Interviewer: How does a small helical protein cover a surface where exposed aromatic rings and aliphatic patches lie among positive charges and backbone groups that need polar partners? That is the problem at this site on a DUF659 domain-containing protein from Mycena.

The target sequence is: MWDLPQQEEFAQDLCKLFVACNISWNSASNAQLNLFFSKYVPEAKIPDRRVLSGRVLDFLAAEAEAGMKSKVAGRFGTGQCDGWKTNAKAAVVTTPVTVDATLYINAAHDISPERKTSDNLLQIVLEDITYCEERGIIMVGYCTDGGGDARGMRVRLKRLKPKLTVPPCWGHQVRFKMCRNLCSD

The starting minibinder, 71 residues long, is: GKEEILKALTKDLTEFLSELEDAGREYVKLEMEDSGTDDEEKKKQIMQAFLDFMAIQLQSFLQIVGEARAQ

The two are predicted to dock like this:
């Protein structure tokens, strides 16, 4: 039987797992997920979805920010504006930053497809760069996907920040195109 | 076939990673000239940031290869 600190650590780790794997909060009440834990980790009590998405997530976000700030101040970083999982109706843009081989997730932006424009993407990226710089990160590079709306944004970003290396994200662009070709062979 | 496609992708990735390495070395050169110092720790931090770019690209490539083998 886990004590309260152990159960809280479990709740925090479960929240991290859900976020990292894009698992919806409703999965906390999923019968098969609860069966899995009852069989292999019977000591675990899965928190209510509102506990996971509320105070546990808030605590982890605050802890991550404090820990990030202490580790990244004065260091060089590379940013990424990573494209959403493609359900055709929704767009989610994440802006991770990497410092000393450690990835930090700064934000996730839920935008509609009709609002996915070069101007909106540029604003998201500039806000992310400002967020990183406020924490003392010196940005040397920023990687975006290779879509047409992102290309215009990359040109303007390079003009605004000439020292910044702004390549297309090679893997995302080539993966999308060449993965279809490899699968169809 | 698939093997020829993967060879072409590997070559393109290698060339792209070489360009990122060159960009990192150029950034270091400019930063040292700008500051008037030769700070080895700062050089390492800059190159690590560019290695992070390269790692992201390599992870994407390995995932593409893994997905192709699963078919």

Designer: Two binder helices lie across the site, which includes the target's Phe76 and Val140 on strands, Pro167 in a loop and Trp170 in a helix. All structures and binding outcomes here are computed rather than measured.

Interviewer: Assume Leu9Gly + Lys42Arg is introduced into the binder. Is binding predicted to drop?

Designer: Yes, it's predicted to drop. Leu9 rests against the target's Val174 and Met178, and Lys42 against its Phe76. Glycine removes a hydrophobic side chain and tends to loosen helices, which may explain the loss. But the variant can't be placed reliably, so its contacts are unknown.

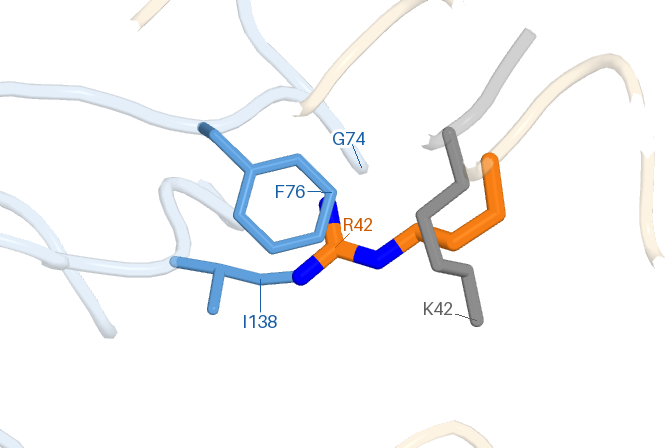
Lys42Arg, overlaid on the earlier pose, with the old side chain gray, the new one orange and target Gly74, Phe76 and Ile138 blue. These views use one predicted model apiece and draw its polar contacts as dashes; the text follows the consensus of the predictions, so the two can differ.

Interviewer: Would Lys42Leu + Ala49Pro bind any differently from the starting design?

Designer: Yes, far more weakly, the prediction says. Both original residues touch the target's Phe76, and Ala49 also meets its Gly77. No dependable pose emerges. Proline lacks a backbone amide hydrogen and could distort the second helix, though the leucine may contribute too.

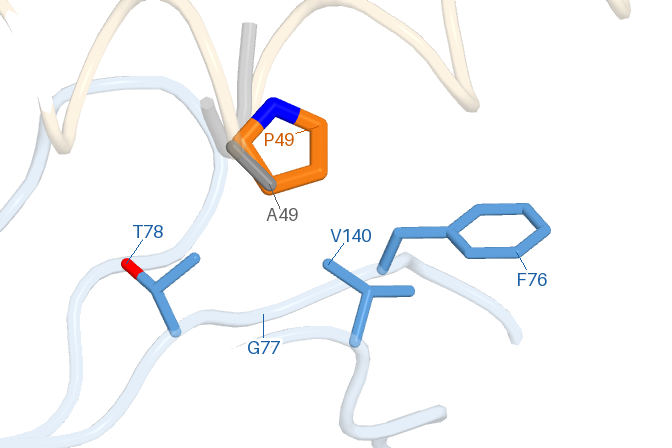
Ala49Pro beside target Phe76, Gly77, Thr78 and Val140.

Interviewer: Would you expect Ile5Met + Gln57Val to destabilise the complex?

Designer: Yes, it's likely destabilised. Ile5 only grazes the target, whereas Gln57 lies against target Trp170 and hydrogen-bonds to its backbone. The new arrangement is uncertain, but valine's side chain cannot make that bond, a plausible reason for the loss.

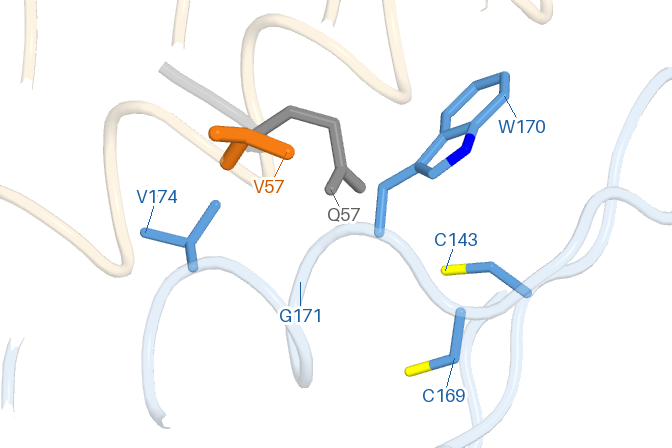
Gln57Val near target Cys169, Trp170 and Gly171.

Interviewer: Tighter or looser binding after Ala49Leu + Glu67Asp?

Designer: Much looser, as modelled, with no trustworthy pose. Leucine may be too large for the place Ala49 occupies against target Phe76 and Gly77. Glu67 forms a salt bridge with target Arg175, and aspartate keeps the charge but has less reach. Either swap could hurt.

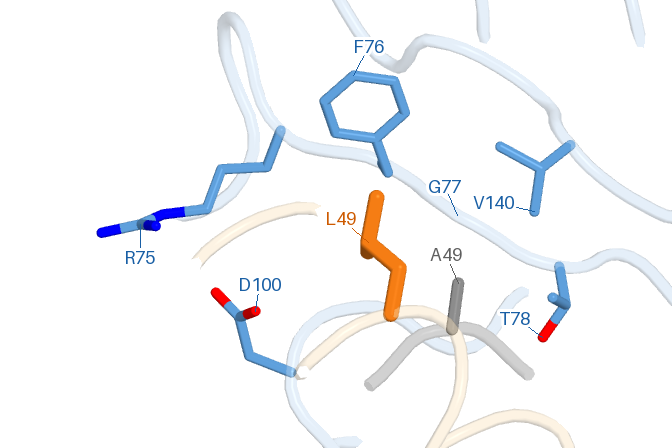
Ala49Leu, overlaid on the earlier pose, among target Phe76, Gly77, Thr78 and Val140.

Interviewer: What does Leu9Met + Phe50Leu do to the strength of the complex?

Designer: It's predicted to weaken it. Phe50 covers the target's Val140 and Thr165, while Leu9 meets its Val174 and Met178. Both replacements remain hydrophobic, so shape may matter here, but the variant's position is too uncertain to show how.

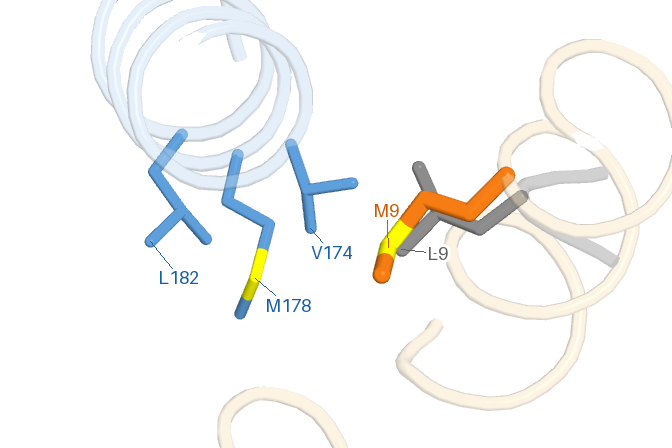
Leu9Met with target Val174, Met178 and Leu182.

Interviewer: Assume Ile56His + Phe61Ile goes in. Is binding predicted to fall?

Designer: No, it's predicted to stay level. Ile56 hardly reaches target Gln80, whereas histidine lies against it and makes a hydrogen bond. Ile61 keeps phenylalanine's contact with target Trp170 and adds Val174, but the binder's Leu13 loses touch with that tryptophan. Gains and losses may cancel. The starting design remains the current lead.

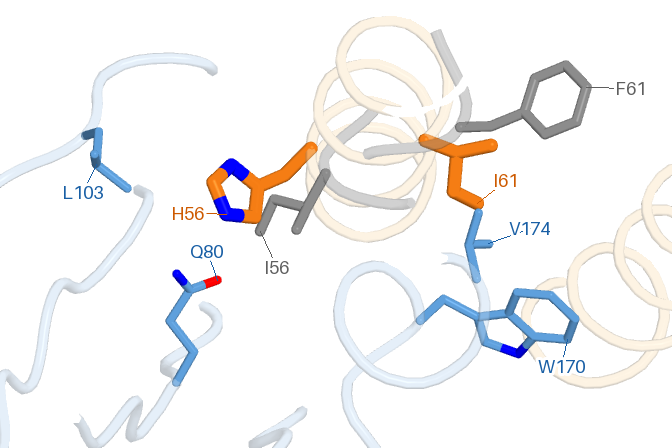
Ile56His + Phe61Ile with target Gln80, Leu103, Trp170 and Val174.

Interviewer: Would Lys42Arg + Phe50Ala bind any differently from the current lead?

Designer: Yes, it's expected to bind more weakly, and its placement is unresolved. Alanine removes the ring covering target Val140 and Thr165, probably leaving a gap. Arginine also alters the residue beside target Phe76, and since it hasn't appeared alone, its share is unknown.

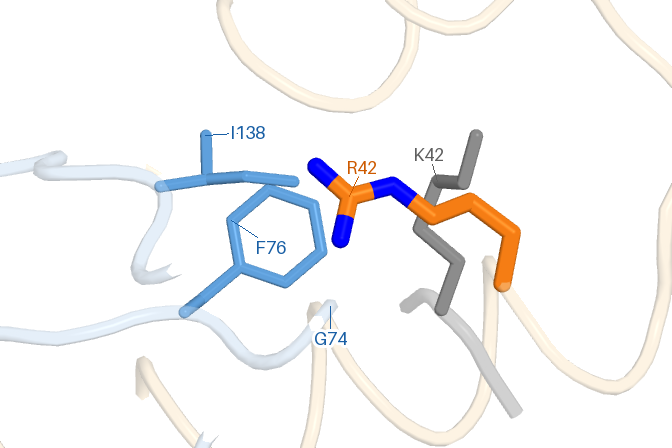
Lys42Arg, overlaid on the earlier pose, near target Gly74, Phe76 and Ile138.

Interviewer: Would you expect Phe16Arg + Glu31Gln to destabilise the complex?

Designer: Yes, it's likely destabilised severely. Phe16 sits against the target's Pro167 and Trp170, and Glu31 pairs with its Lys163. Without a reliable pose I can only infer the cause: one swap brings charge to a nonpolar patch, and the other removes the charge behind a salt bridge.

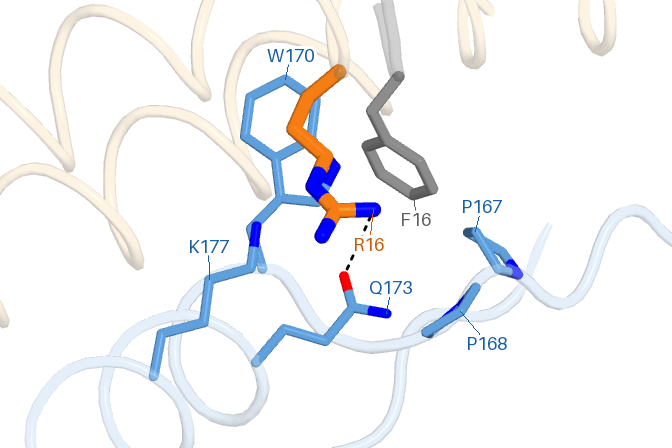
Phe16Arg beside target Pro167, Pro168, Trp170 and Lys177.

Interviewer: Tighter or looser after Asp12Leu + Tyr27Asn?

Designer: Far looser, by prediction. Asp12 only brushes target Trp170, but Tyr27 spans the target's Phe76, Val140 and Lys163. Asparagine may be too short to reach them, although no clear pose emerges to separate that from the loss of aspartate.

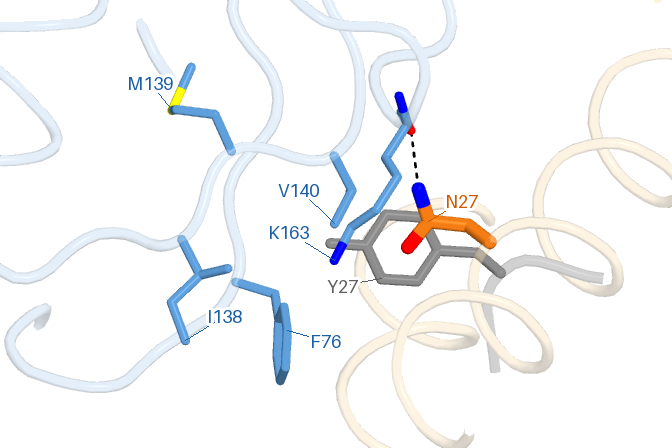
Tyr27Asn with target Phe76, Met139, Val140 and Lys163.

Interviewer: What does Asp12Tyr + Gln45Glu do to the complex?

Designer: It weakens it greatly in the prediction, leaving the new contacts undefined. Gln45 lies along target Arg75 and Phe76, where partly burying a charge could be costly despite the nearby arginine. Both trials replacing the binder's Asp12 fare badly, so it may matter more than its faint contact suggests.

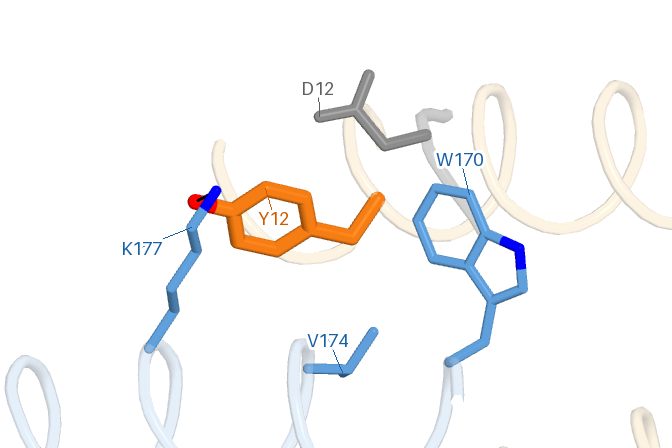
Asp12Tyr near target Trp170, Val174 and Lys177.

Interviewer: Assume Tyr27Arg + Phe53Met is introduced. Is binding predicted to drop?

Designer: No, it's predicted to rise sharply. Arg27 keeps tyrosine's contact with target Val140 and hydrogen-bonds to the backbones of Met139 and Lys163. It gives up target Phe76, which the binder's Glu31 now touches. Met53 retains phenylalanine's contacts with target Thr78, Gly141, Cys143 and Pro167, trading Tyr142 for Thr165. The binder's Phe16 also gains target Pro168.

Arginine's long reach and hydrogen-bond donors plausibly suit exposed backbone carbonyls, and flexible methionine may settle better against the strands. Neither can take sole credit. Both carry forward in the current lead.

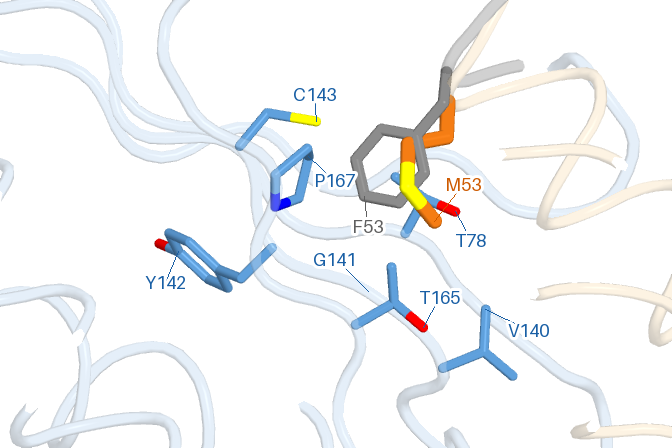
Phe53Met among target Thr78, Gly141, Tyr142, Cys143, Thr165 and Pro167.

Interviewer: Would Asp38Asn + Ile46Val leave that lead binding any differently?

Designer: No, essentially no differently, as computed. Binder position 38 is in a loop and makes no lasting target contact with either residue. Valine, like isoleucine, touches target Phe76, so the extra carbon seems dispensable. Neither swap is kept.

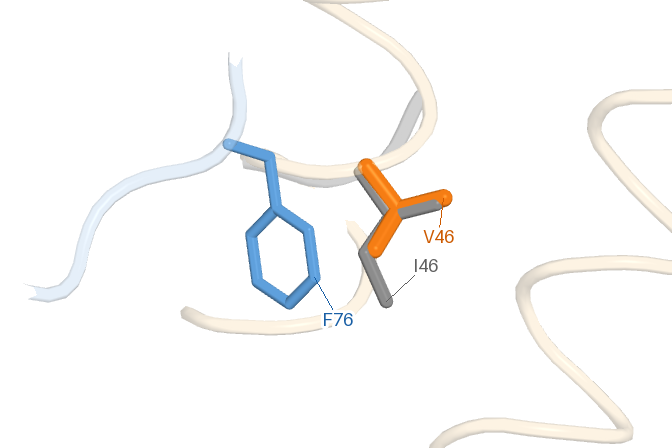
Ile46Val beside target Phe76.

Interviewer: Would you expect Leu13Phe + Ala49Ile to destabilise the complex?

Designer: Yes, likely by a large margin, and no credible pose remains. In the current lead, Leu13 touches target Trp170, while Ala49 nestles against target Phe76 and Gly77 and makes a backbone hydrogen bond to Thr78. Proline, leucine and now isoleucine at 49 all accompany large losses. That suggests a tight space, though each comes with a second swap.

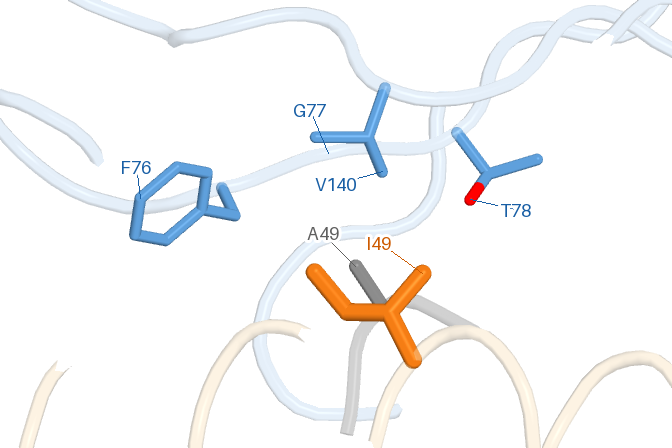
Ala49Ile with target Phe76, Gly77, Thr78 and Val140.

Interviewer: Tighter or looser after Phe50Leu + Ile64Tyr?

Designer: Much looser is the prediction. Ile64 fits against the target helix at Gly171, Val174, Arg175 and Met178, where tyrosine may be too bulky. Shrinking Phe50 may again uncover target Val140 and Thr165. The variant's geometry is too doubtful to confirm either idea.

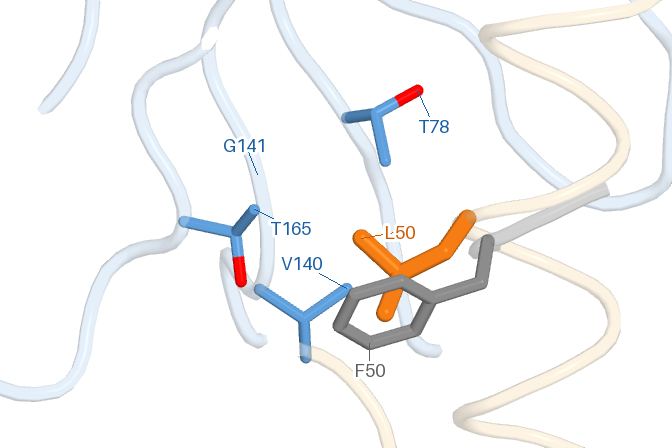
Phe50Leu near target Thr78, Val140, Gly141 and Thr165.

Interviewer: What does Leu13Met + Phe16Tyr do to the strength of the complex?

Designer: It's predicted to strengthen it. Met13 touches target Trp170, as leucine does. Tyr16 keeps the ring against target Pro168 and Trp170, loses Pro167, and adds a hydrogen bond to the Pro168 backbone. The binder's Leu9 and Ile64 now meet that tryptophan too. The added bond and fuller enclosure of the indole may both help. The pair joins the current lead.

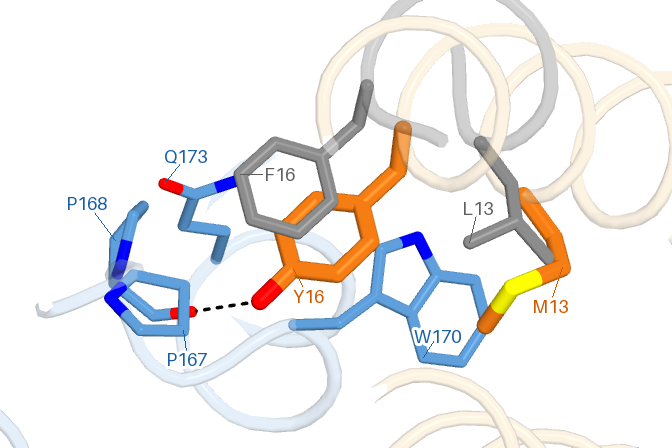
Leu13Met + Phe16Tyr with target Pro167, Pro168, Trp170 and Gln173.

Interviewer: Assume Leu30Ile + Phe61Tyr is added. Is binding predicted to drop?

Designer: No, it's predicted to hold about level. Binder position 30 still touches target Lys163, and position 61 still touches target Trp170. The binder's Arg27 gains some packing against that lysine, with no evident benefit. These conservative swaps appear tolerated, but aren't kept.

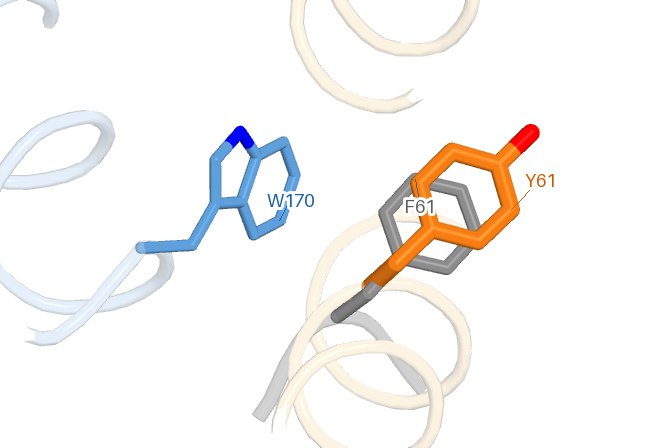
Phe61Tyr beside target Trp170.

Interviewer: Which design ranks highest overall?

Designer: The one carrying Leu13Met + Phe16Tyr + Tyr27Arg + Phe53Met. Its interface is confidently modelled, and its predicted binding is far better than the starting design's.

Its sequence is: GKEEILKALTKDMTEYLSELEDAGRERVKLEMEDSGTDDEEKKKQIMQAFLDMMAIQLQSFLQIVGEARAQ

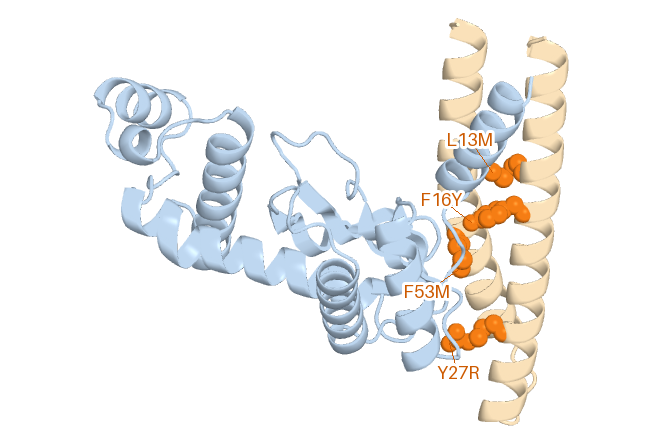
The whole final complex, with the target pale blue, the binder pale orange and side chains that differ from the start as orange spheres.

Interviewer: So what does this target want from a binder?

Designer: The predictions favor hydrophobic cover combined with hydrogen bonds to the target's backbone. Around target Trp170, that means nonpolar side chains at binder positions 9, 13 and 64, with Tyr16 and Gln57 supplying those bonds. Across the strands, they favor a small alanine at 49, an aromatic ring at 50 and flexible methionine at 53, together with arginine at 27 reaching the neighbouring loops.

Acidic residues complement the surrounding charges. In the final model, the binder's Asp12, Asp34, Glu41 and Glu67 pair with target Lys177, Lys163, Arg75 and Arg175, respectively. Binder positions 30, 38, 46, 56 and 61 appear to allow some variation.

The predictions argue against bulk or proline at 49, smaller residues at 50, a positive charge at 16, a short side chain at 27, valine at 57 and a large ring at 64. Because the swaps come in pairs, each single-position preference remains an inference.